Client: An aspartate sits among the helices and loops of this site on the HTH araC/xylS-type domain-containing protein from an uncultured Woeseiaceae bacterium. How does my nanobody meet it?

Target sequence: MKHGGDFIDSLNRVLGQSYTTSTLSVSQMAARMRISERQLQRRVKALTGLSPKQYLRRYRLEQSLVYLRDGVPVGEVAKAAGFSSHAYFTSCFKAEFGATPSRFQQGCR

Starting nanobody: EVQLVESGGGLVQAGESLRLSCAASGSIESFSFLGWYRQPPGKQREGVAAILNGGYLVYAESVKGRFAISKANAKNTVYLQMNSLRPEDTAVYYCKVSNIASSYWGQGTQVTVSS

Here is the predicted structure of the unmutated complex.
């Protein structure tokens, strides 16, 4: 079903093209969406309950699931998903999904 | 929904090259993983190479420096250039594309490398 003003779909499309850049800023996200940073913050919060930074982090974690499921070596996944460090990625992944990336990947077999 | 067809396999001598193609029936731009796997005779399927979102390339250690994965979005096609082939590269090669919601596999193309 298609809805006019598919804001989240548009945001996901923008993030799909840029999330791997570890320094992607909220202002850059807003610019790619062709809205103000304040408008981006308001609309993401209203639709998802998250700030744009929190939303981006979750987006990266969800993309990392695809990589892990498809057998990408765990040591490559953090950088491929746009995290600046492996340790930070592992911490965020455990908090979000309840298991380390390595344990999650073993369960996909 | 999306169908994948591999081609370019065949019989070659050690040291030669082959280029595999994986033609998709629809756009490959929506997938965050585009990859090649292989299944050697009597062994389990293993990952060979992948293109991840942002153009990040991944290779199995056994093929680094010899194989190169690429794509042409306009042709909805993923490629695997295989140089300096060895008998242990003999396998059925499979293409896979994935996103969070879906995964699609090709039917495979045979590569046989004789000594």
């Amino acid at each position: 079903m298609k809805h006019g003003g598919d804001f989240i779909d548009s945001l996901n499309r923008v993030l799909g093209q840029s999330y791997t850049t570890s320094t992607l800023s909220v202002s850059q996200m807003a610019a790619r969406m062709r809205i103000s940073e304040r408008q981006l913050q308001r609309r993401v919060k209203a639709l998802t309950g998250l700030s744009p930074k929190q939303y981006l982090r979750r987006y990266r974690l969800e993309q990392s699931l695809v990589y892990l499921r498809d057998g990408v070596p765990v040591g490559e996944v953090a950088k491929a998903a746009g995290f600046s460090s492996h340790a930070y990625f592992t911490s965020c992944f455990k908090a979000e999904f309840g298991a380390t990336p390595s344990r999650f990947q073993q369960g996909c077999r | 929904e999306v169908q994948l067809v591999e081609s370019g396999g065949g019989l070659v001598q050690a040291g030669e090259s082959l280029r595999l193609s994986c033609a998709a029936s629809g756009s490959i731009e929506s997938f965050s993983f585009l990859g090649w796997y292989r299944q050697p005779p009597g062994k389990q399927r293993e990952g060979v190479a992948a293109i991840l979102n942002g153009g990040y390339l991944v290779y199995a250690e056994s093929v680094k420096g010899r194989f190169a994965i690429s794509k042409a979005n306009a042709k909805n096609t993923v490629y695997l250039q295989m140089n300096s082939l060895r008998p242990e590269d003999t396998a059925v090669y499979y293409c896979k594309v994935s996103n969070i919601a879906s995964s699609y596999w090709g039917q495979g193309t045979q590569v046989t490398v004789s000594s």

Consultant: Every structure and binding effect here is computed, a judgment of a modelled interface rather than a measurement. Numbering runs sequentially along each chain, without an antibody scheme. That aspartate, Asp70, forms a salt bridge with the nanobody's Lys96 and hydrogen bonds with its Ser98 and, through the backbone, its Tyr37.

Client: Each round alters the best design so far, initially this one. Leu52, in CDR2, rests against target Tyr67 and Val72, while Ser98, in CDR3, bonds to Asp70. Do Leu52→Trp and Ser98→Asp leave the target more firmly bound?

Consultant: No, much less firmly, by prediction. No reliable binding arrangement emerges. Tryptophan may be too bulky, and aspartate may repel Asp70, but their effects can't be separated.

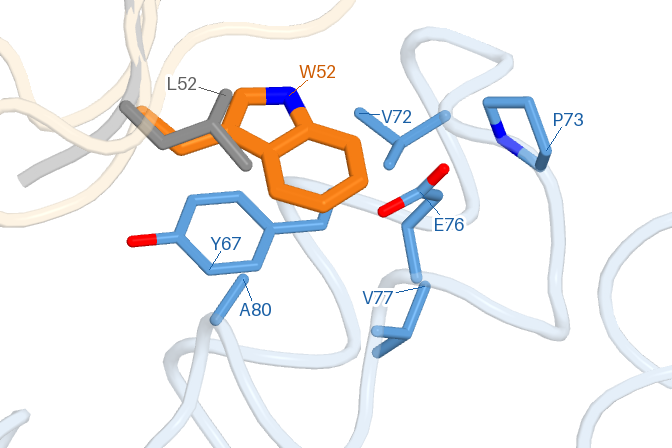
Leu52→Trp overlaid on the earlier pose near target Tyr67 and Val72, with the old side chain gray, the new orange and target residues blue. Each close-up shows one of several predicted models, with close polar atoms joined by dashes; the description keeps to bonds found in a majority of the models.

Client: Ile100, in CDR3, lies against target Glu62 and Val66. Does Ile100→His leave binding intact?

Consultant: No, it impairs predicted binding. Histidine only grazes those residues, so a polar ring probably suits this helical surface less than a hydrocarbon chain does.

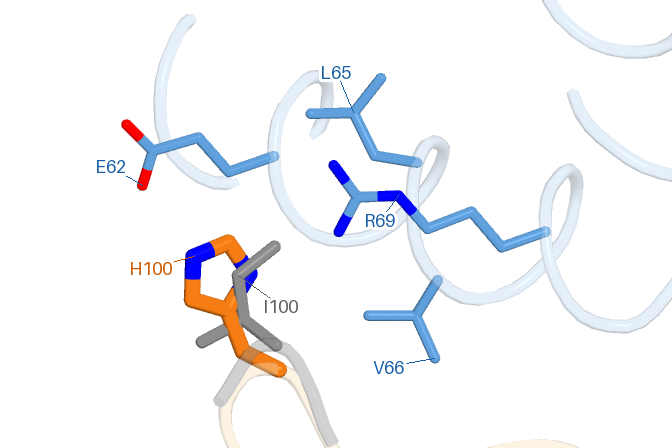
Ile100→His with target Glu62, Leu65, Val66 and Arg69.

Client: Leu52 touches target Tyr67 and Val72, and Lys96 pairs with Asp70. What is the net effect of Leu52→Val with Lys96→Arg?

Consultant: A predicted net loss. Val52 keeps Tyr67 but trades Val72 for Ala80. Arg96 retains the salt bridge but comes near the target's positively charged Arg69. Either change could outweigh the contacts that the nanobody's Asn53 gains.

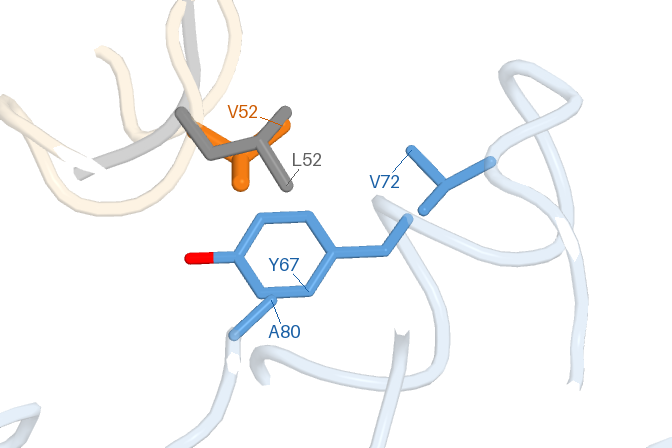
Leu52→Val with target Tyr67, Val72 and Ala80.

Client: Tyr56, in CDR2, hydrogen-bonds to target Glu76 and leans on Lys79 and Ala80. Would Tyr56→Leu disrupt binding?

Consultant: Yes, severely, in the prediction. The nanobody has no dependable placement. Leucine lacks both the hydroxyl and the broad ring, and this helix probably favors having both.

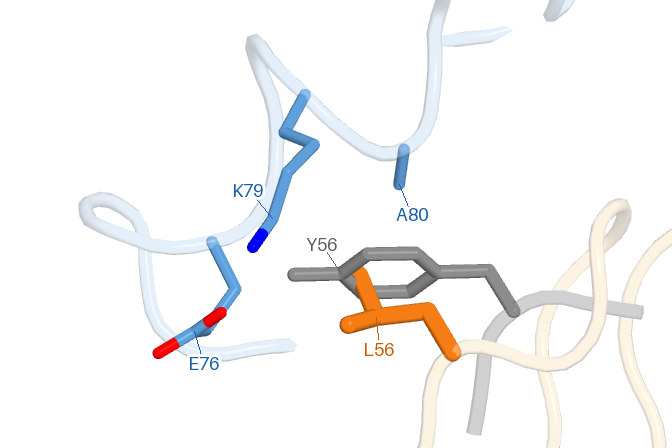
Tyr56→Leu with target Glu76, Lys79 and Ala80.

Client: Returning to Leu52, against target Tyr67 and Val72, is the Leu52→Thr variant a stronger binder?

Consultant: No, it is predicted to be far weaker, and its docking is uncertain. Threonine is shorter and partly polar, likely a poor filler for this hydrophobic patch.

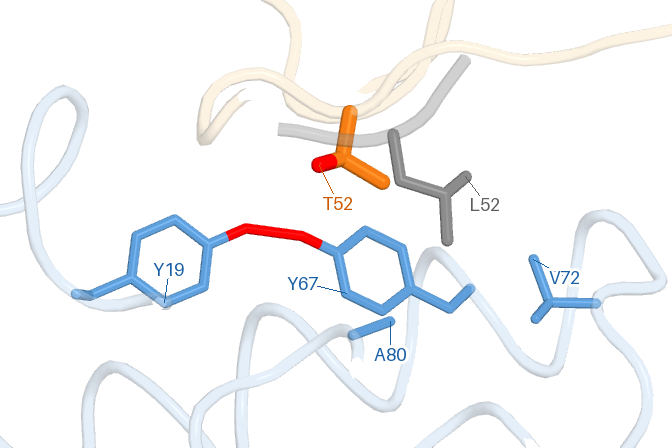
Leu52→Thr with target Tyr67, Val72 and Ala80.

Client: Phe33, in CDR1, contacts target Asp70 and Val72. Does Phe33→Tyr give the target a stronger partner?

Consultant: No, a weaker one, as modelled. Tyr33 keeps Asp70 but loses Val72. The added hydroxyl may shift the ring off that hydrophobic neighbor.

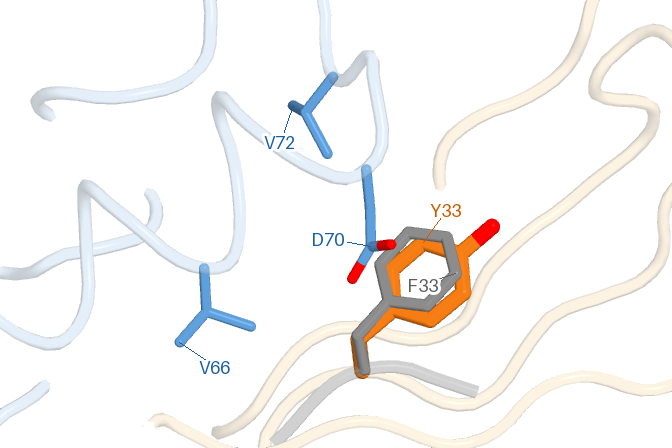
Phe33→Tyr with target Val66, Asp70 and Val72.

Client: Leu34, in CDR1, has no lasting target contact. Asn53, in CDR2, touches target Tyr19 and makes a backbone hydrogen bond to Tyr67. Is the target held more firmly with Leu34→Ala and Asn53→Ser?

Consultant: Yes, the prediction is a firmer hold, so both swaps enter the best design so far. Ser53 keeps those contacts and adds a hydrogen bond to Tyr19, while Ala34 stays out of the interface. The small polar serine plausibly fits better, though neither swap is isolated.

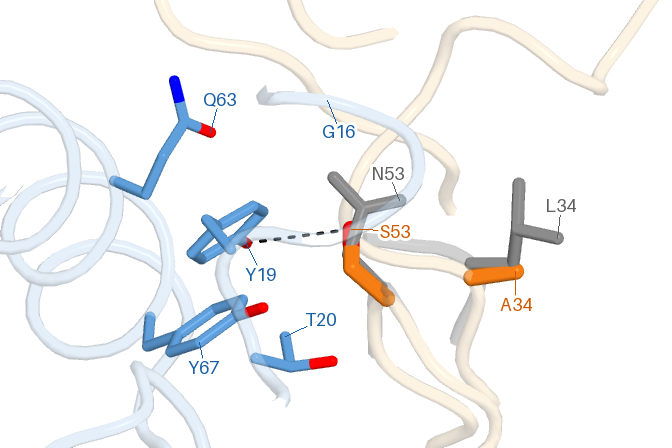
Asn53→Ser and Leu34→Ala with target Tyr19 and Tyr67.

Client: Ser53 now bonds to target Tyr19 and Tyr67, and Lys96 still pairs with Asp70. Does binding survive Ser53→Phe with Lys96→Pro?

Consultant: No, predicted binding is badly impaired, with no trustworthy complex. Phenylalanine may crowd the tyrosines, while proline cannot form the salt bridge and may distort the base of CDR3.

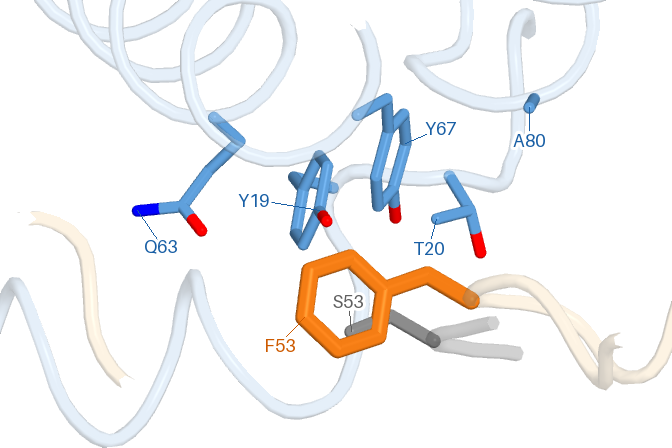
Ser53→Phe overlaid on the earlier pose near target Tyr19 and Tyr67.

Client: Gly54, in CDR2, brushes target Thr20, and Ser103, in CDR3, brushes Arg69. What is the net effect of Gly54→Leu and Ser103→Val?

Consultant: A large computed loss, and no convincing docking. Both swaps add hydrophobic bulk beside polar residues, but such faint original contacts don't explain the size of the drop.

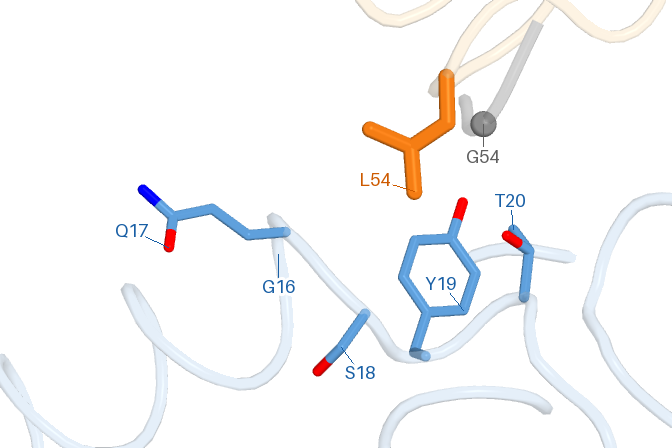
Gly54→Leu with target Gln17, Tyr19 and Thr20.

Client: Ser53 bonds to target Tyr19 and Tyr67. Would Ser53→Tyr alone disrupt binding?

Consultant: Yes, heavy disruption is predicted, and the nanobody's position becomes uncertain. Tyrosine also offers a hydroxyl, so its size is the likelier problem.

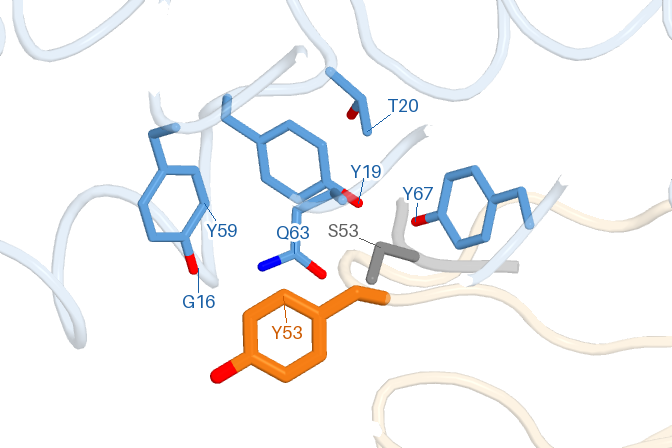
Ser53→Tyr with target Tyr19, Gln63 and Tyr67.

Client: Leu52 covers target Tyr67 and Val72, beside Ser53's bonds to Tyr19 and Tyr67. Do Leu52→Val and Ser53→Phe make a stronger binder?

Consultant: No, a much weaker one is expected, without a credible arrangement. Each swap has appeared in another losing pair, and shortened reach or crowding could contribute here.

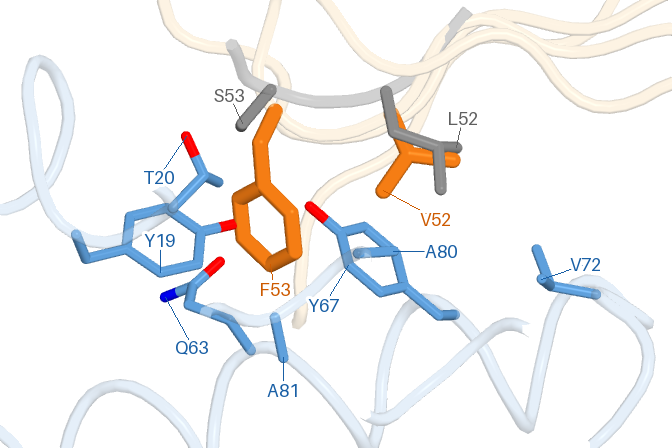
Ser53→Phe and Leu52→Val overlaid on the earlier pose near target Tyr19, Tyr67 and Val72.

Client: Val58, in CDR2, sits against target Pro73. Could you check whether Val58→Leu makes a stronger partner?

Consultant: It makes a weaker one, by prediction. Leu58 meets Val72 and Glu76 instead of Pro73. The longer chain may fit awkwardly, though the contacts alone don't show why.

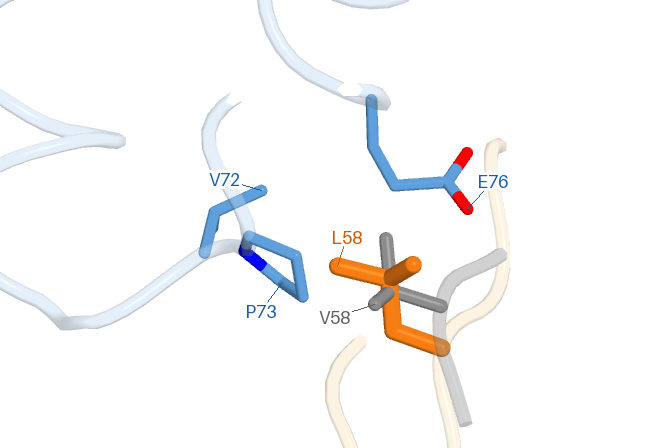
Val58→Leu with target Val72, Pro73 and Glu76.

Client: Gly54 skims target Thr20. Ile100 touches Glu62 and Val66, with a backbone hydrogen bond to Arg69. Do Gly54→Pro and Ile100→Leu tighten the hold?

Consultant: Yes, predicted binding is firmer, and both are carried forward. Leu100 keeps those contacts and adds target Leu65, while Pro54 lightly meets Gly16, Gln17, Tyr19 and Thr20. Ser53 now holds Tyr19 only by a backbone hydrogen bond, and Val58 leaves Pro73. A stiffer CDR2 or wider hydrophobic contact could explain the gain.

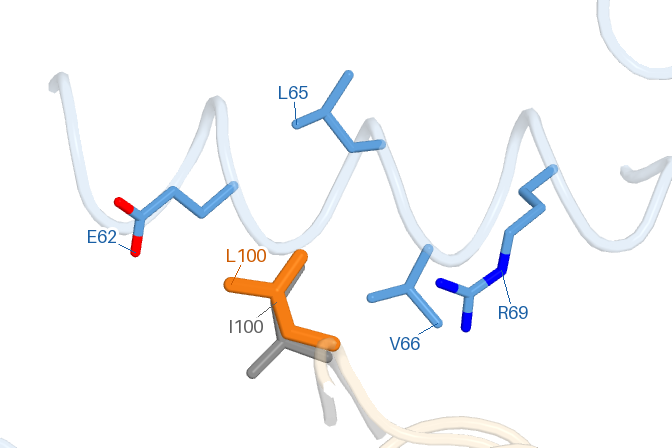
Ile100→Leu with target Glu62, Leu65, Val66 and Arg69.

Client: Phe31, in CDR1, makes no persistent target contact, and Val58 now touches target Val72 and Glu76. Do Phe31→Leu and Val58→Ile leave binding intact?

Consultant: No, modelled binding suffers greatly. Ile58 keeps the same neighbors and Leu31 stays clear. Pro54 settles against target Tyr19, while Leu100 loses Glu62. Those small shifts don't explain so large a loss.

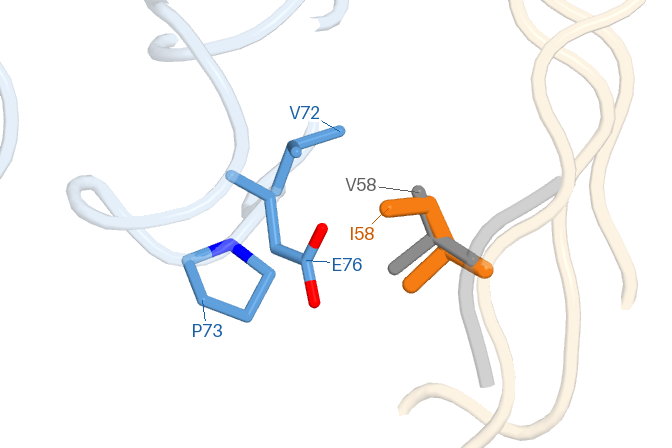
Val58→Ile with target Val72, Pro73 and Glu76.

Client: Leu52 contacts target Tyr67 and Val72, while Tyr56 bonds to Glu76 and lies along Lys79 and Ala80. What is the net effect of Leu52→Met with Tyr56→Ala?

Consultant: A large predicted loss. Met52 keeps both neighbors and adds Ala80, but Ala56 retains only a faint touch on Ala80. Losing the tyrosine is the likelier cause, since replacing it alone was also very costly.

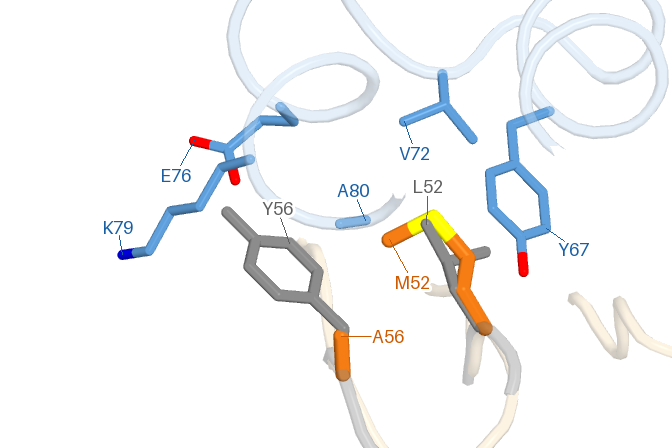
Leu52→Met and Tyr56→Ala with target Tyr67, Val72, Glu76, Lys79 and Ala80.

Client: Ser32, in CDR1, hydrogen-bonds to target Gln63. Would Ser32→Asn disrupt binding?

Consultant: No, it enhances predicted binding and joins the best design so far. Asn32 keeps the bond and also reaches target Val66 and Tyr67. Leu52 gains Ala80, and Pro54 sits closer against Tyr19. The longer amide probably fills spare room while remaining polar.

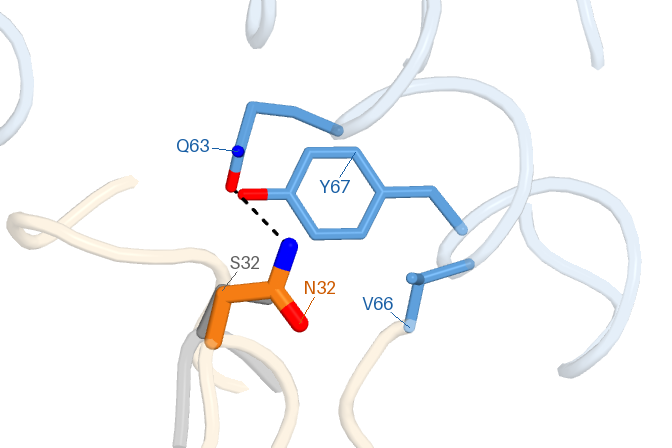
Ser32→Asn with target Gln63, Val66 and Tyr67.

Client: Ser53 makes backbone hydrogen bonds to target Tyr19 and Tyr67. Is the Ser53→Ile variant stronger?

Consultant: No, far weaker by prediction, with no well-defined complex. Like the aromatic rings, isoleucine may be too bulky and hydrophobic to let the backbone approach.

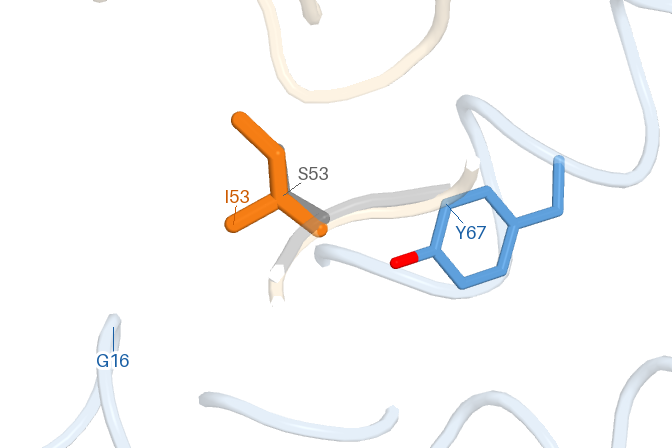
Ser53→Ile with target Gly16 and Tyr67.

Client: Phe33 now touches target Tyr67, Asp70 and Val72. Does Phe33→Met give the target a stronger partner?

Consultant: No, a much weaker one, as computed. Met33 keeps Tyr67 and Asp70 but loses Val72, and Asn32 slips off Tyr67. Tyrosine here also lost Val72, suggesting that contact matters.

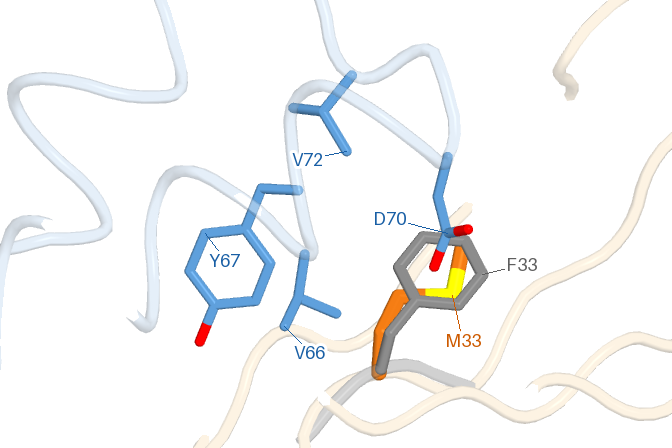
Phe33→Met with target Tyr67, Asp70 and Val72.

Client: Which design is best overall?

Consultant: The one carrying Ser32→Asn, Leu34→Ala, Asn53→Ser, Gly54→Pro and Ile100→Leu. Its predicted binding is far better than the starting design's, and its interface is modelled with confidence.

Final nanobody: EVQLVESGGGLVQAGESLRLSCAASGSIESFNFAGWYRQPPGKQREGVAAILSPGYLVYAESVKGRFAISKANAKNTVYLQMNSLRPEDTAVYYCKVSNLASSYWGQGTQVTVSS

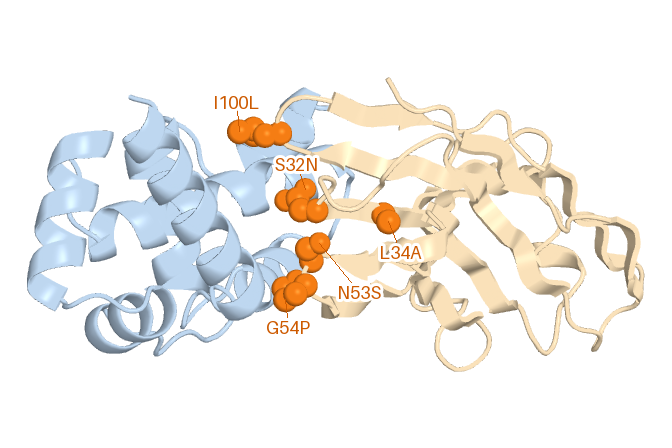
The whole final complex, with the target pale blue, the nanobody pale orange and changed side chains as orange spheres.

Client: So what does this target want from a binder?

Consultant: The predictions favor hydrophobic cover for target Tyr67 and Val72 from Phe33 and Leu52, with compact Val58 alongside. They favor Tyr56 for its hydrogen bond to target Glu76 and its ring against Lys79 and Ala80. Position 53 suits a small polar residue, and position 32 an asparagine that bonds to target Gln63 while reaching Val66 and Tyr67.

The favored design also sets Pro54 against target Gln17, Tyr19 and Thr20, and Leu100 against Leu65 and Val66, although those swaps are only seen together. Its Tyr37, Lys96 and Ser98 hold target Asp70, while Asn99, Leu100 and Ser103 hydrogen-bond to Arg69.

The predictions argue against bulk at 53, threonine at 52, histidine at 100, leucine at 58, and replacing Phe33 or Tyr56. More tentatively, since these swaps come only in pairs, they discourage an acidic residue facing Asp70 and an arginine approaching Arg69.